# Shaping a nanobody interface against a DUF86 protein

The target is a DUF86 domain-containing protein from Halanaerobium. Its binding site is built mostly from helices and mixes hydrophobic side chains with charged and polar ones.

Target sequence: MVDAEVVRNKLEHLEEYINDLEEYQDLSLERLAGDKVLFRYLERTIHLAVDSVLNIGSHIISDERLGNPKVNSEIIEILAENHIIKENVESYIKMAKFRNVIVHDYAEIDPEILLMIIKENVIDLKVIFRWYMEYID

The binder is a 119-residue nanobody (VHH), whose framework supports three variable loops, CDR1 to CDR3.

Starting sequence: EVQLVESGGGLVQPGRSLTLSCAASGFTVDNYVMGWYRQAPGKQRELVAAIGSRRTTYADSVKGRFTISRDNAKNSIYLQMNSLRPEDTALYYCARVDPWWGDEADYYWGQGTQVTVSS

Structure prediction before any mutation:
Amino acid sequence: MVDAEVVRNKLEHLEEYINDLEEYQDLSLERLAGDKVLFRYLERTIHLAVDSVLNIGSHIISDERLGNPKVNSEIIEILAENHIIKENVESYIKMAKFRNVIVHDYAEIDPEILLMIIKENVIDLKVIFRWYMEYID
Amino acid sequence: EVQLVESGGGLVQPGRSLTLSCAASGFTVDNYVMGWYRQAPGKQRELVAAIGSRRTTYADSVKGRFTISRDNAKNSIYLQMNSLRPEDTALYYCARVDPWWGDEADYYWGQGTQVTVSS
């Protein structure tokens, strides 16, 4: 059985990360590339947001006994099979793979790439946040 | 089948302009982030410009000179290149970019169109 209070606490942190990222969707590439502190802040905030989505998903899967994911993309697949992720499954699989890349390569992401993620992919975080909220209601 | 076909490259003098076109088939361009990349001899391929649902992104070296655009009726993207410089010389590729910056091996790439800027 899912402990709704535990999940709700995790969702509060995810919501904070999403709000932080949304404040920078009109950021110029020049400012991002020229401000190392801002770049590291946004890169870390994206990482925390993606981790939060995956950790909440893993927690639900464990408590509901929906499966035994071996890798992050399997978390997404199980959530989709159980209708928690309701659409756009391929984008969430790519999100899980993005998290693997930033953990394993140690390479700093290019500012152009980070900015495109902030501008175009934060919506995925907002949508799954609402699916998780609906699930625990 | 997903296909991307670039055109519009050529030889031009510095300070002149070119427009590159990328015609897409097998998908709808407005559902994806689309990008222009370039590769100069001996260098790695680099992002020049990208266009998403509401926003564009430009490399610092081209901002103010290049403009990416999309025409959904023609299922095409364009790159208007103004004030061209010799360092803009490269093979220019159109790409369909994966969400969440997926592996570039998983993008769909055109064959490229050559732009050469010299006097």

Residues are numbered sequentially along each chain, without an antibody scheme. Each mutant is made from and compared with the template, the best design so far. Every structure, and every gain, loss or lack of change, is computed rather than measured.

## 1. Pro99Asn

Pro99Asn, in CDR3, reduces predicted binding. The proline rests against target Ser91 and Lys94, whereas the asparagine mutant cannot be placed reliably on the target. A small polar amide may be a poor substitute for the nonpolar ring, though there are no new contacts to confirm this. Proline stays.

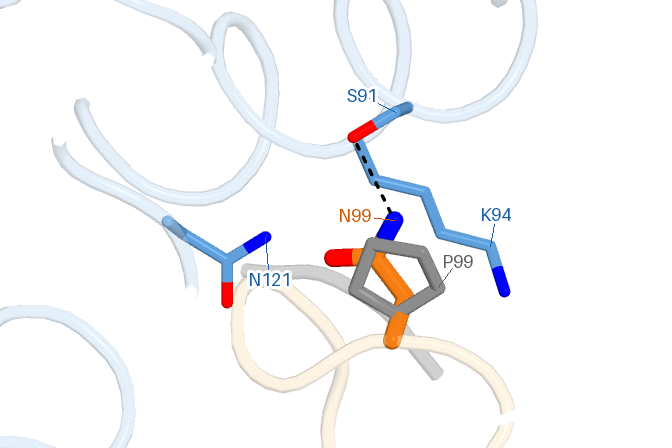
Pro99Asn near target Ser91, Lys94 and Asn121, with the old side chain gray, the new one orange and target residues blue. Here and below, any dashes link polar atoms that lie close in one sampled model; some don't hold up in repeat predictions, and the text doesn't count them.

## 2. Ala50Asn

The CDR2 mutant Ala50Asn is expected to be a weaker binder and is discarded. Alanine's methyl group lies against target Met116, and with asparagine no dependable binding arrangement emerges. A larger, polar group plausibly fits badly beside that hydrophobic side chain.

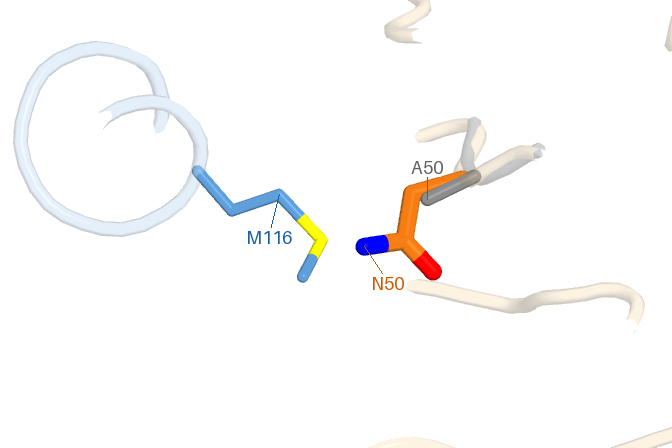
Ala50Asn beside target Met116, with the mutant superimposed on the template's pose.

## 3. Asp98Thr

With Asp98Thr in CDR3, predicted binding is reduced. The aspartate lies against target Lys94 and forms a salt bridge with it. Neutral threonine cannot supply that charge pairing, which may explain the loss, although the mutant's position on the target is uncertain. The template keeps aspartate.

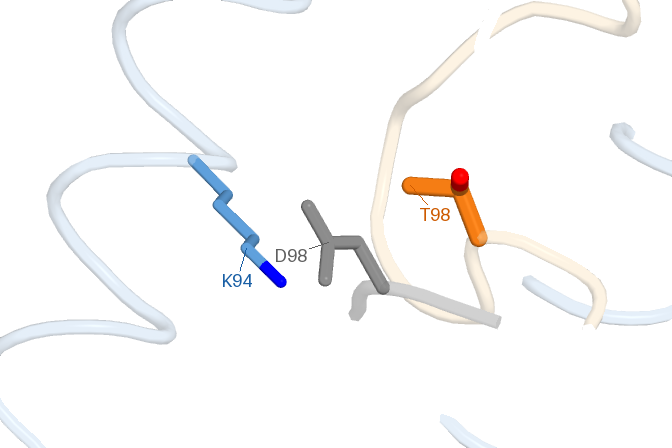
Asp98Thr next to target Lys94.

## 4. Arg55Met

Arg55Met, in CDR2, greatly improves predicted binding. Arginine touches target Gln25 and Lys119, forms a salt bridge with Asp26 and hydrogen-bonds to the Lys119 backbone. Methionine gives up the polar links and settles against target Met116 and Lys119. Its flexible, nonpolar chain probably suits this surface, since even lysine offers a hydrocarbon stem for packing.

Other contacts change too. Binder Arg54 gains a backbone hydrogen bond to target Glu120, binder Pro99 exchanges target Lys94 for Met116 and Ile117, and binder Trp101 leaves target Ile113 and Met116. Some of the benefit may come from this rearrangement. The mutant becomes the template.

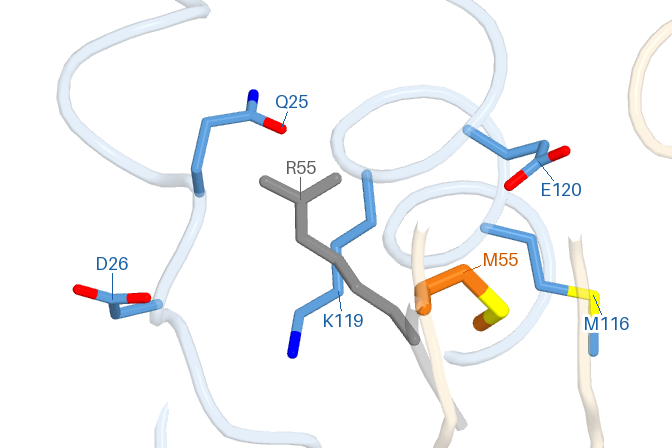
Arg55Met among target Gln25, Asp26, Met116, Lys119 and Glu120.

## 5. Val33Gly

Val33Gly, in CDR1, is expected to give a weaker binder. Valine leans on target Glu120, while glycine makes no lasting contact and the nanobody shifts. Binder Met55 picks up target Leu115, and binder Thr57 reaches target Glu112 and Met116. However, binder Leu47 and Arg54 lose their packing against target Met116 and Ile123, respectively. Valine may help to set the binder's orientation, and it is retained.

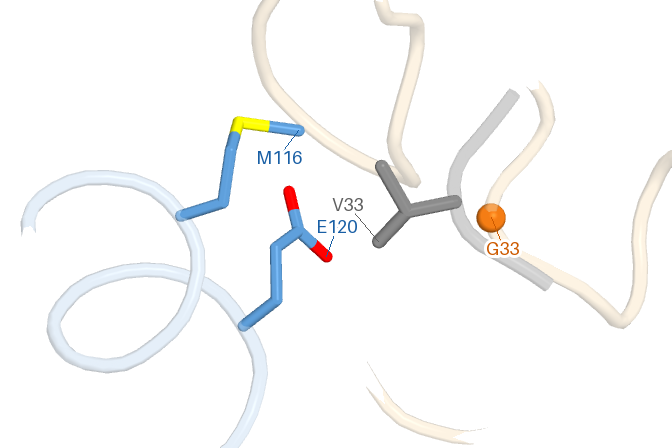
Val33Gly with target Met116 and Glu120.

## 6. Pro99Met

Predicted binding is essentially unchanged by Pro99Met. Methionine keeps proline's contacts with target Met116 and Ile117 and extends to Glu120 and Asn121. Among the changes elsewhere, binder Asp60 gains a backbone hydrogen bond to target Glu30, while binder Asp98 stops packing against target Lys94. A flexible hydrophobic residue seems acceptable here, but its extra reach brings no net advantage, so proline remains.

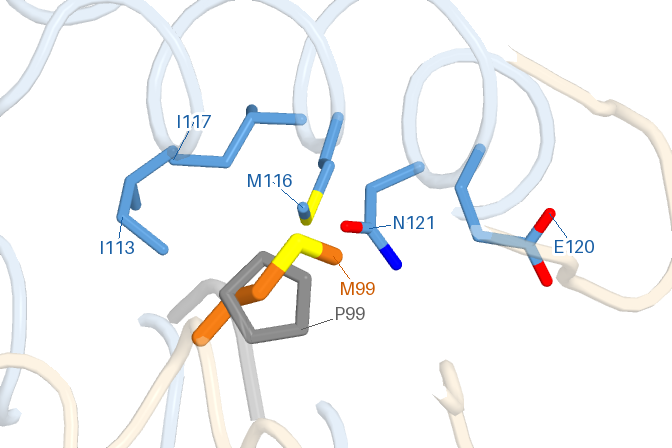
Pro99Met among target Ile113, Met116, Ile117, Glu120 and Asn121.

## 7. Trp101Asp

The CDR3 substitution Trp101Asp improves predicted binding and is carried forward. In the template, tryptophan lies against target Lys94 and Lys97, whereas aspartate only grazes Lys94. Direct contacts therefore do not explain the gain. The bulky ring may be awkward beside these lysines, or a negative charge may suit their surroundings.

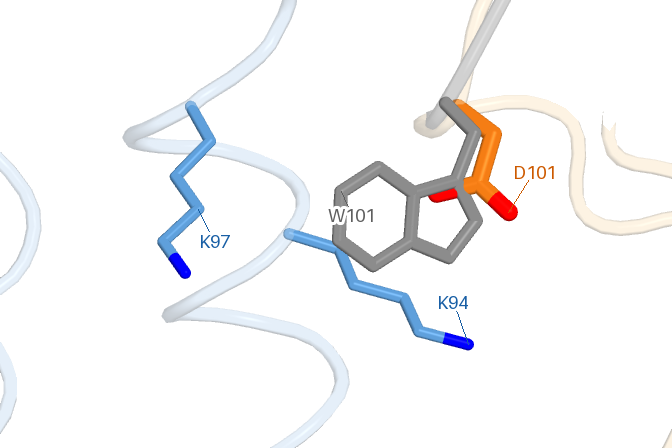
Trp101Asp near target Lys94 and Lys97.

## 8. Arg54Leu

For Arg54Leu, in CDR2, predicted binding is reduced. Either residue can hydrogen-bond through its own backbone to target Glu120. Only arginine also bonds to the backbone of that glutamate and lies against target Ile123. Leucine is shorter and has no side-chain hydrogen-bond donor, which likely accounts for the loss. Arginine is kept.

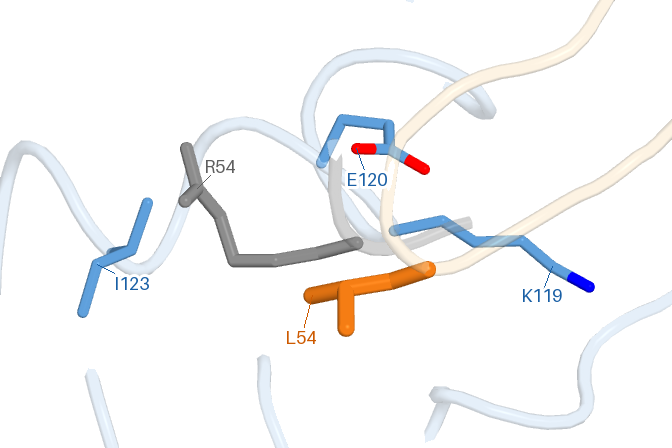
Arg54Leu alongside target Lys119, Glu120 and Ile123.

## 9. Asp101Ala

Asp101Ala leaves predicted binding about the same, so aspartate stays. Both residues merely brush target Lys94. Elsewhere, binder Val33 gains contact with target Met116, and binder Arg54 loses its bond to the backbone of target Glu120. Because neutral alanine does as well as aspartate, the earlier gain probably owes more to removing tryptophan than to adding charge.

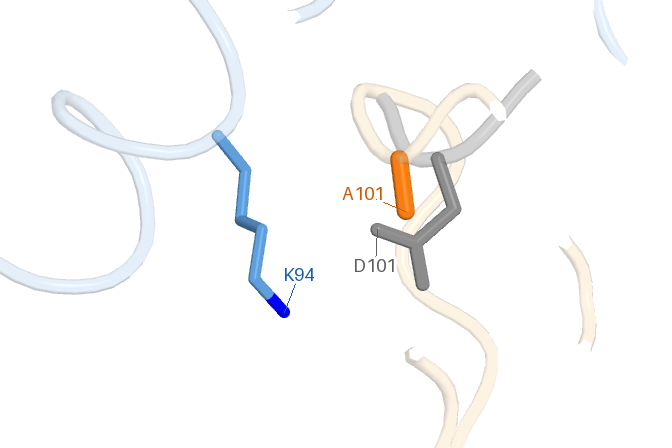
Asp101Ala beside target Lys94.

## 10. Val97Ile

The CDR3 mutant Val97Ile is expected to be a stronger binder and becomes the template. Valine scarcely reaches target Met116, but isoleucine, larger by one methylene group, packs against it. With no other contact changing, the simplest reading is that the added carbon fills a small hydrophobic gap.

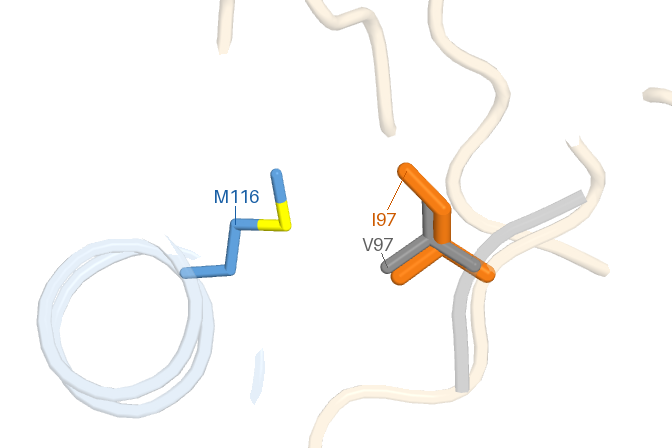
Val97Ile next to target Met116.

## 11. Met55Asn + Tyr58His + Asp98Gln

Met55Asn + Tyr58His + Asp98Gln, spanning CDR2 and CDR3, sharply reduces predicted binding. Binder Met55, which now rests on target Lys119 and Glu120, gives way to an asparagine that still touches Lys119 and hydrogen-bonds to its backbone and to Glu120. Binder His58 grazes target Leu29, where tyrosine has no regular partner. Binder Gln98 stays against target Lys94 but lacks the salt bridge, and binder Arg54 loses its backbone bond to target Glu120.

Losing both the methionine and the charge pair could be costly, in line with earlier mutants, but the individual effects cannot be separated. None of these substitutions is kept.

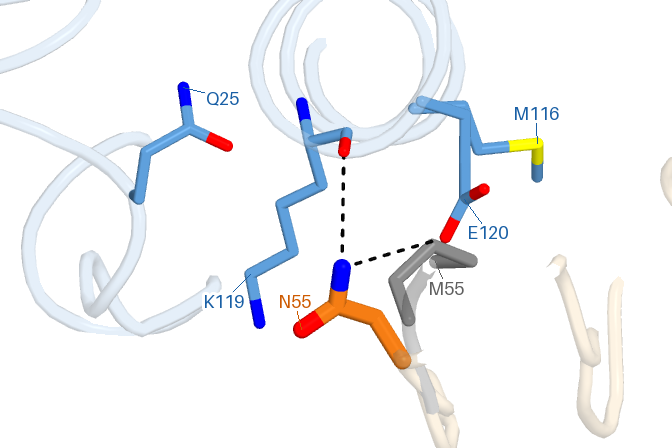
Met55Asn among target Gln25, Met116, Lys119 and Glu120.

## 12. Trp100Ile

A much weaker binder is expected from Trp100Ile in CDR3. Tryptophan nestles among target Val50, Lys94, Met95, Phe98, Ile117 and Asn121 and hydrogen-bonds to Asp124. Isoleucine keeps only Lys94, Met95 and Phe98. Binder Pro99 also loses target Asn121, and binder Asp101 loses the salt bridge it makes with target Lys94 in the current template.

This pocket appears to favor the indole ring, which combines a broad nonpolar face with an NH donor. Isoleucine is hydrophobic but has neither the reach nor the donor. Tryptophan remains.

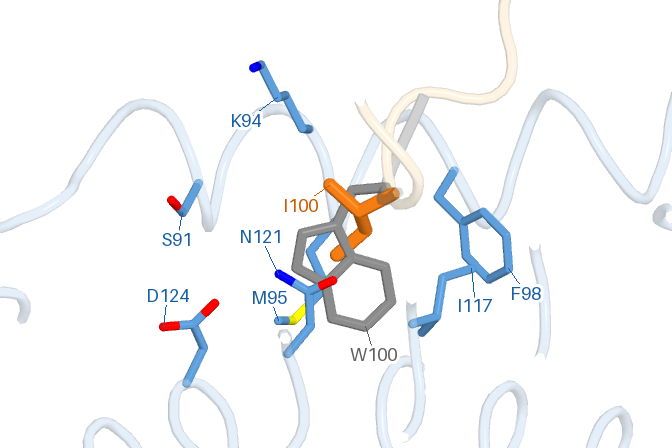
Trp100Ile with target Ser91, Lys94, Met95, Phe98, Ile117, Asn121 and Asp124.

## 13. Thr56Ile + Thr57Ile + Asp101Leu

With Thr56Ile + Thr57Ile + Asp101Leu, predicted binding is effectively unchanged. In CDR2, neither residue at position 56 engages the target consistently, while position 57 goes from skimming target Leu115 to packing against Leu115 and Met116. Binder Leu101 touches target Lys94 without aspartate's salt bridge.

Among other changes, binder Ser53 gains a hydrogen bond to target Glu120, and binder Trp100 reaches target Ile46 but loses its bond to Asp124. Gains and losses may cancel, or each may be small. The template stands.

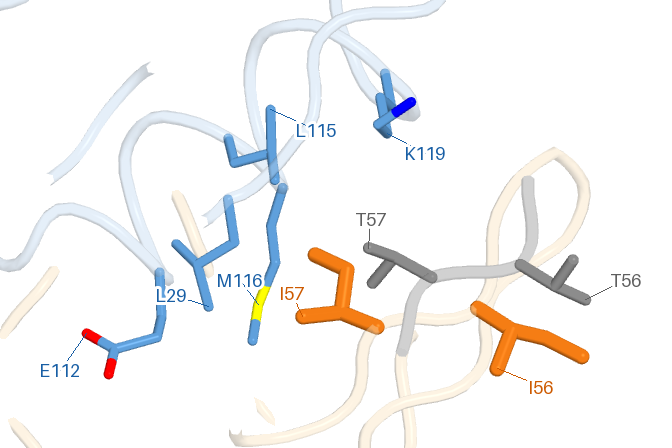
Thr56Ile + Thr57Ile near target Leu29, Glu112, Leu115, Met116 and Lys119.

## 14. Asp103Gly

Asp103Gly, in CDR3, makes no appreciable difference to predicted binding and is not adopted here. Aspartate's marginal contact with target Ile113 disappears. Binder Val33 gains target Met116, and binder Glu104 no longer sits close to the similarly charged target Asp110. Easing that repulsion might seem helpful, but this peripheral substitution alone has little net effect.

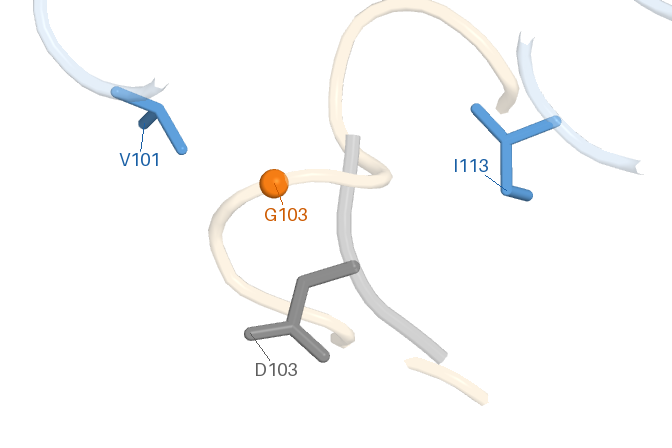
Asp103Gly with target Val101 and Ile113.

## 15. Pro99Val

Predicted binding is reduced by Pro99Val. Valine keeps proline's contacts with target Met116 and Ile117 but misses Asn121. Although binder Val33, Leu47 and Ser53 gain contacts, CDR3 loses polar links: binder Asp98 and Asp101 no longer form salt bridges with target Lys94, and binder Trp100 no longer bonds to target Asp124.

Since methionine is tolerated here, the proline ring itself seems dispensable. Valine's branching close to the backbone may instead disturb its neighbors in the loop. Proline is retained.

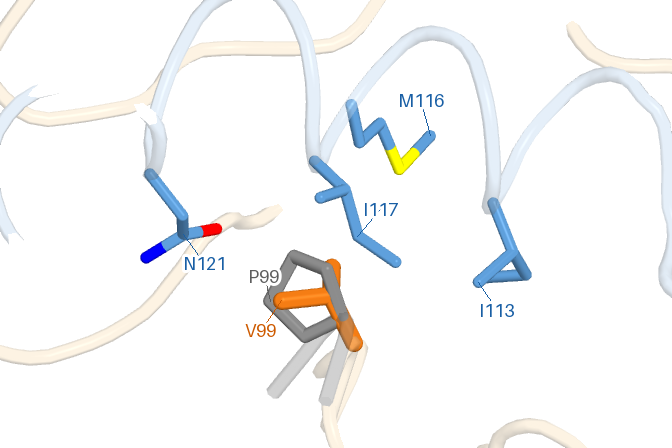
Pro99Val among target Ile113, Met116, Ile117 and Asn121.

## 16. Thr57Ile + Asp103Gly + Asp106Gly

Thr57Ile + Asp103Gly + Asp106Gly improves predicted binding, and all three substitutions are carried forward. Where threonine just skims target Leu115, binder Ile57 lies against target Leu115, Met116 and Lys119. Neither new CDR3 glycine has a persistent target contact, and the aspartates they replace have little or none. Binder Val33 gains target Met116, binder Trp100 gains target Ile46, and binder Glu104 is no longer near target Asp110.

Better hydrophobic packing and less negative charge near an acidic surface may act together. No single substitution can take the credit: Thr57Ile also appears in a neutral combination, Asp103Gly is neutral alone, and Asp106Gly is never tested separately.

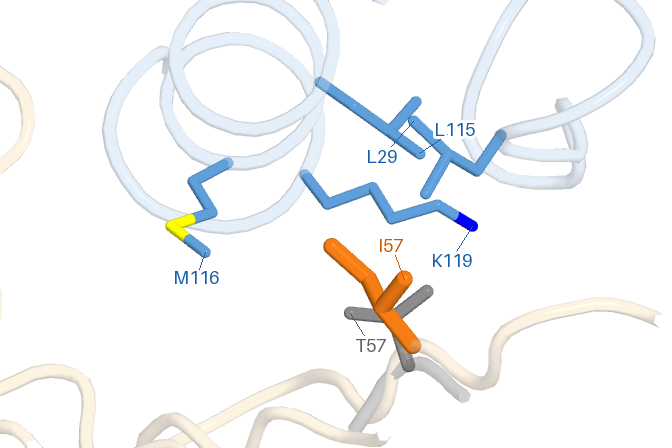
Thr57Ile beside target Leu29, Leu115, Met116 and Lys119.

## The resulting design

Mutant 16 is the best design overall. It differs from the start by Arg55Met + Thr57Ile + Val97Ile + Trp101Asp + Asp103Gly + Asp106Gly. Its predicted binding is greatly improved over the starting nanobody, and its interface is modelled with confidence.

Final sequence: EVQLVESGGGLVQPGRSLTLSCAASGFTVDNYVMGWYRQAPGKQRELVAAIGSRMTIYADSVKGRFTISRDNAKNSIYLQMNSLRPEDTALYYCARIDPWDGGEAGYYWGQGTQVTVSS

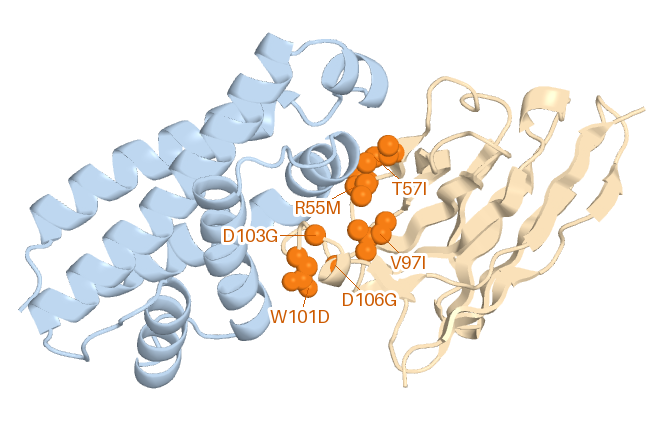
The whole final complex, with the target pale blue, the binder pale orange and side chains that differ from the start as orange spheres.

## What this target wants from a binder

The predictions favor tryptophan at binder position 100, filling the pocket around target Val50, Met95, Phe98 and Ile117 and donating a hydrogen bond to Asp124. Beside it, they favor aspartate at binder position 98 to pair with target Lys94, and proline or methionine at position 99.

Around target Met116, the preference is for nonpolar side chains of suitable size. These are binder Met55 and Ile97, with small Ala50 and, on less direct evidence, Ile57. At the neighboring target Glu120, binder Val33 supplies packing, while binder Ser53 and Arg54 supply hydrogen bonds.

The predictions disfavor asparagine at binder position 50 or 99, valine at 99, glycine at 33, leucine at 54, threonine at 98 and, especially, arginine at 55 or isoleucine at 100. At position 101, a small residue such as aspartate or alanine is preferable to tryptophan. Added contacts alone do not ensure better predicted binding, particularly when they come at the expense of the CDR3 links to target Lys94 and Asp124.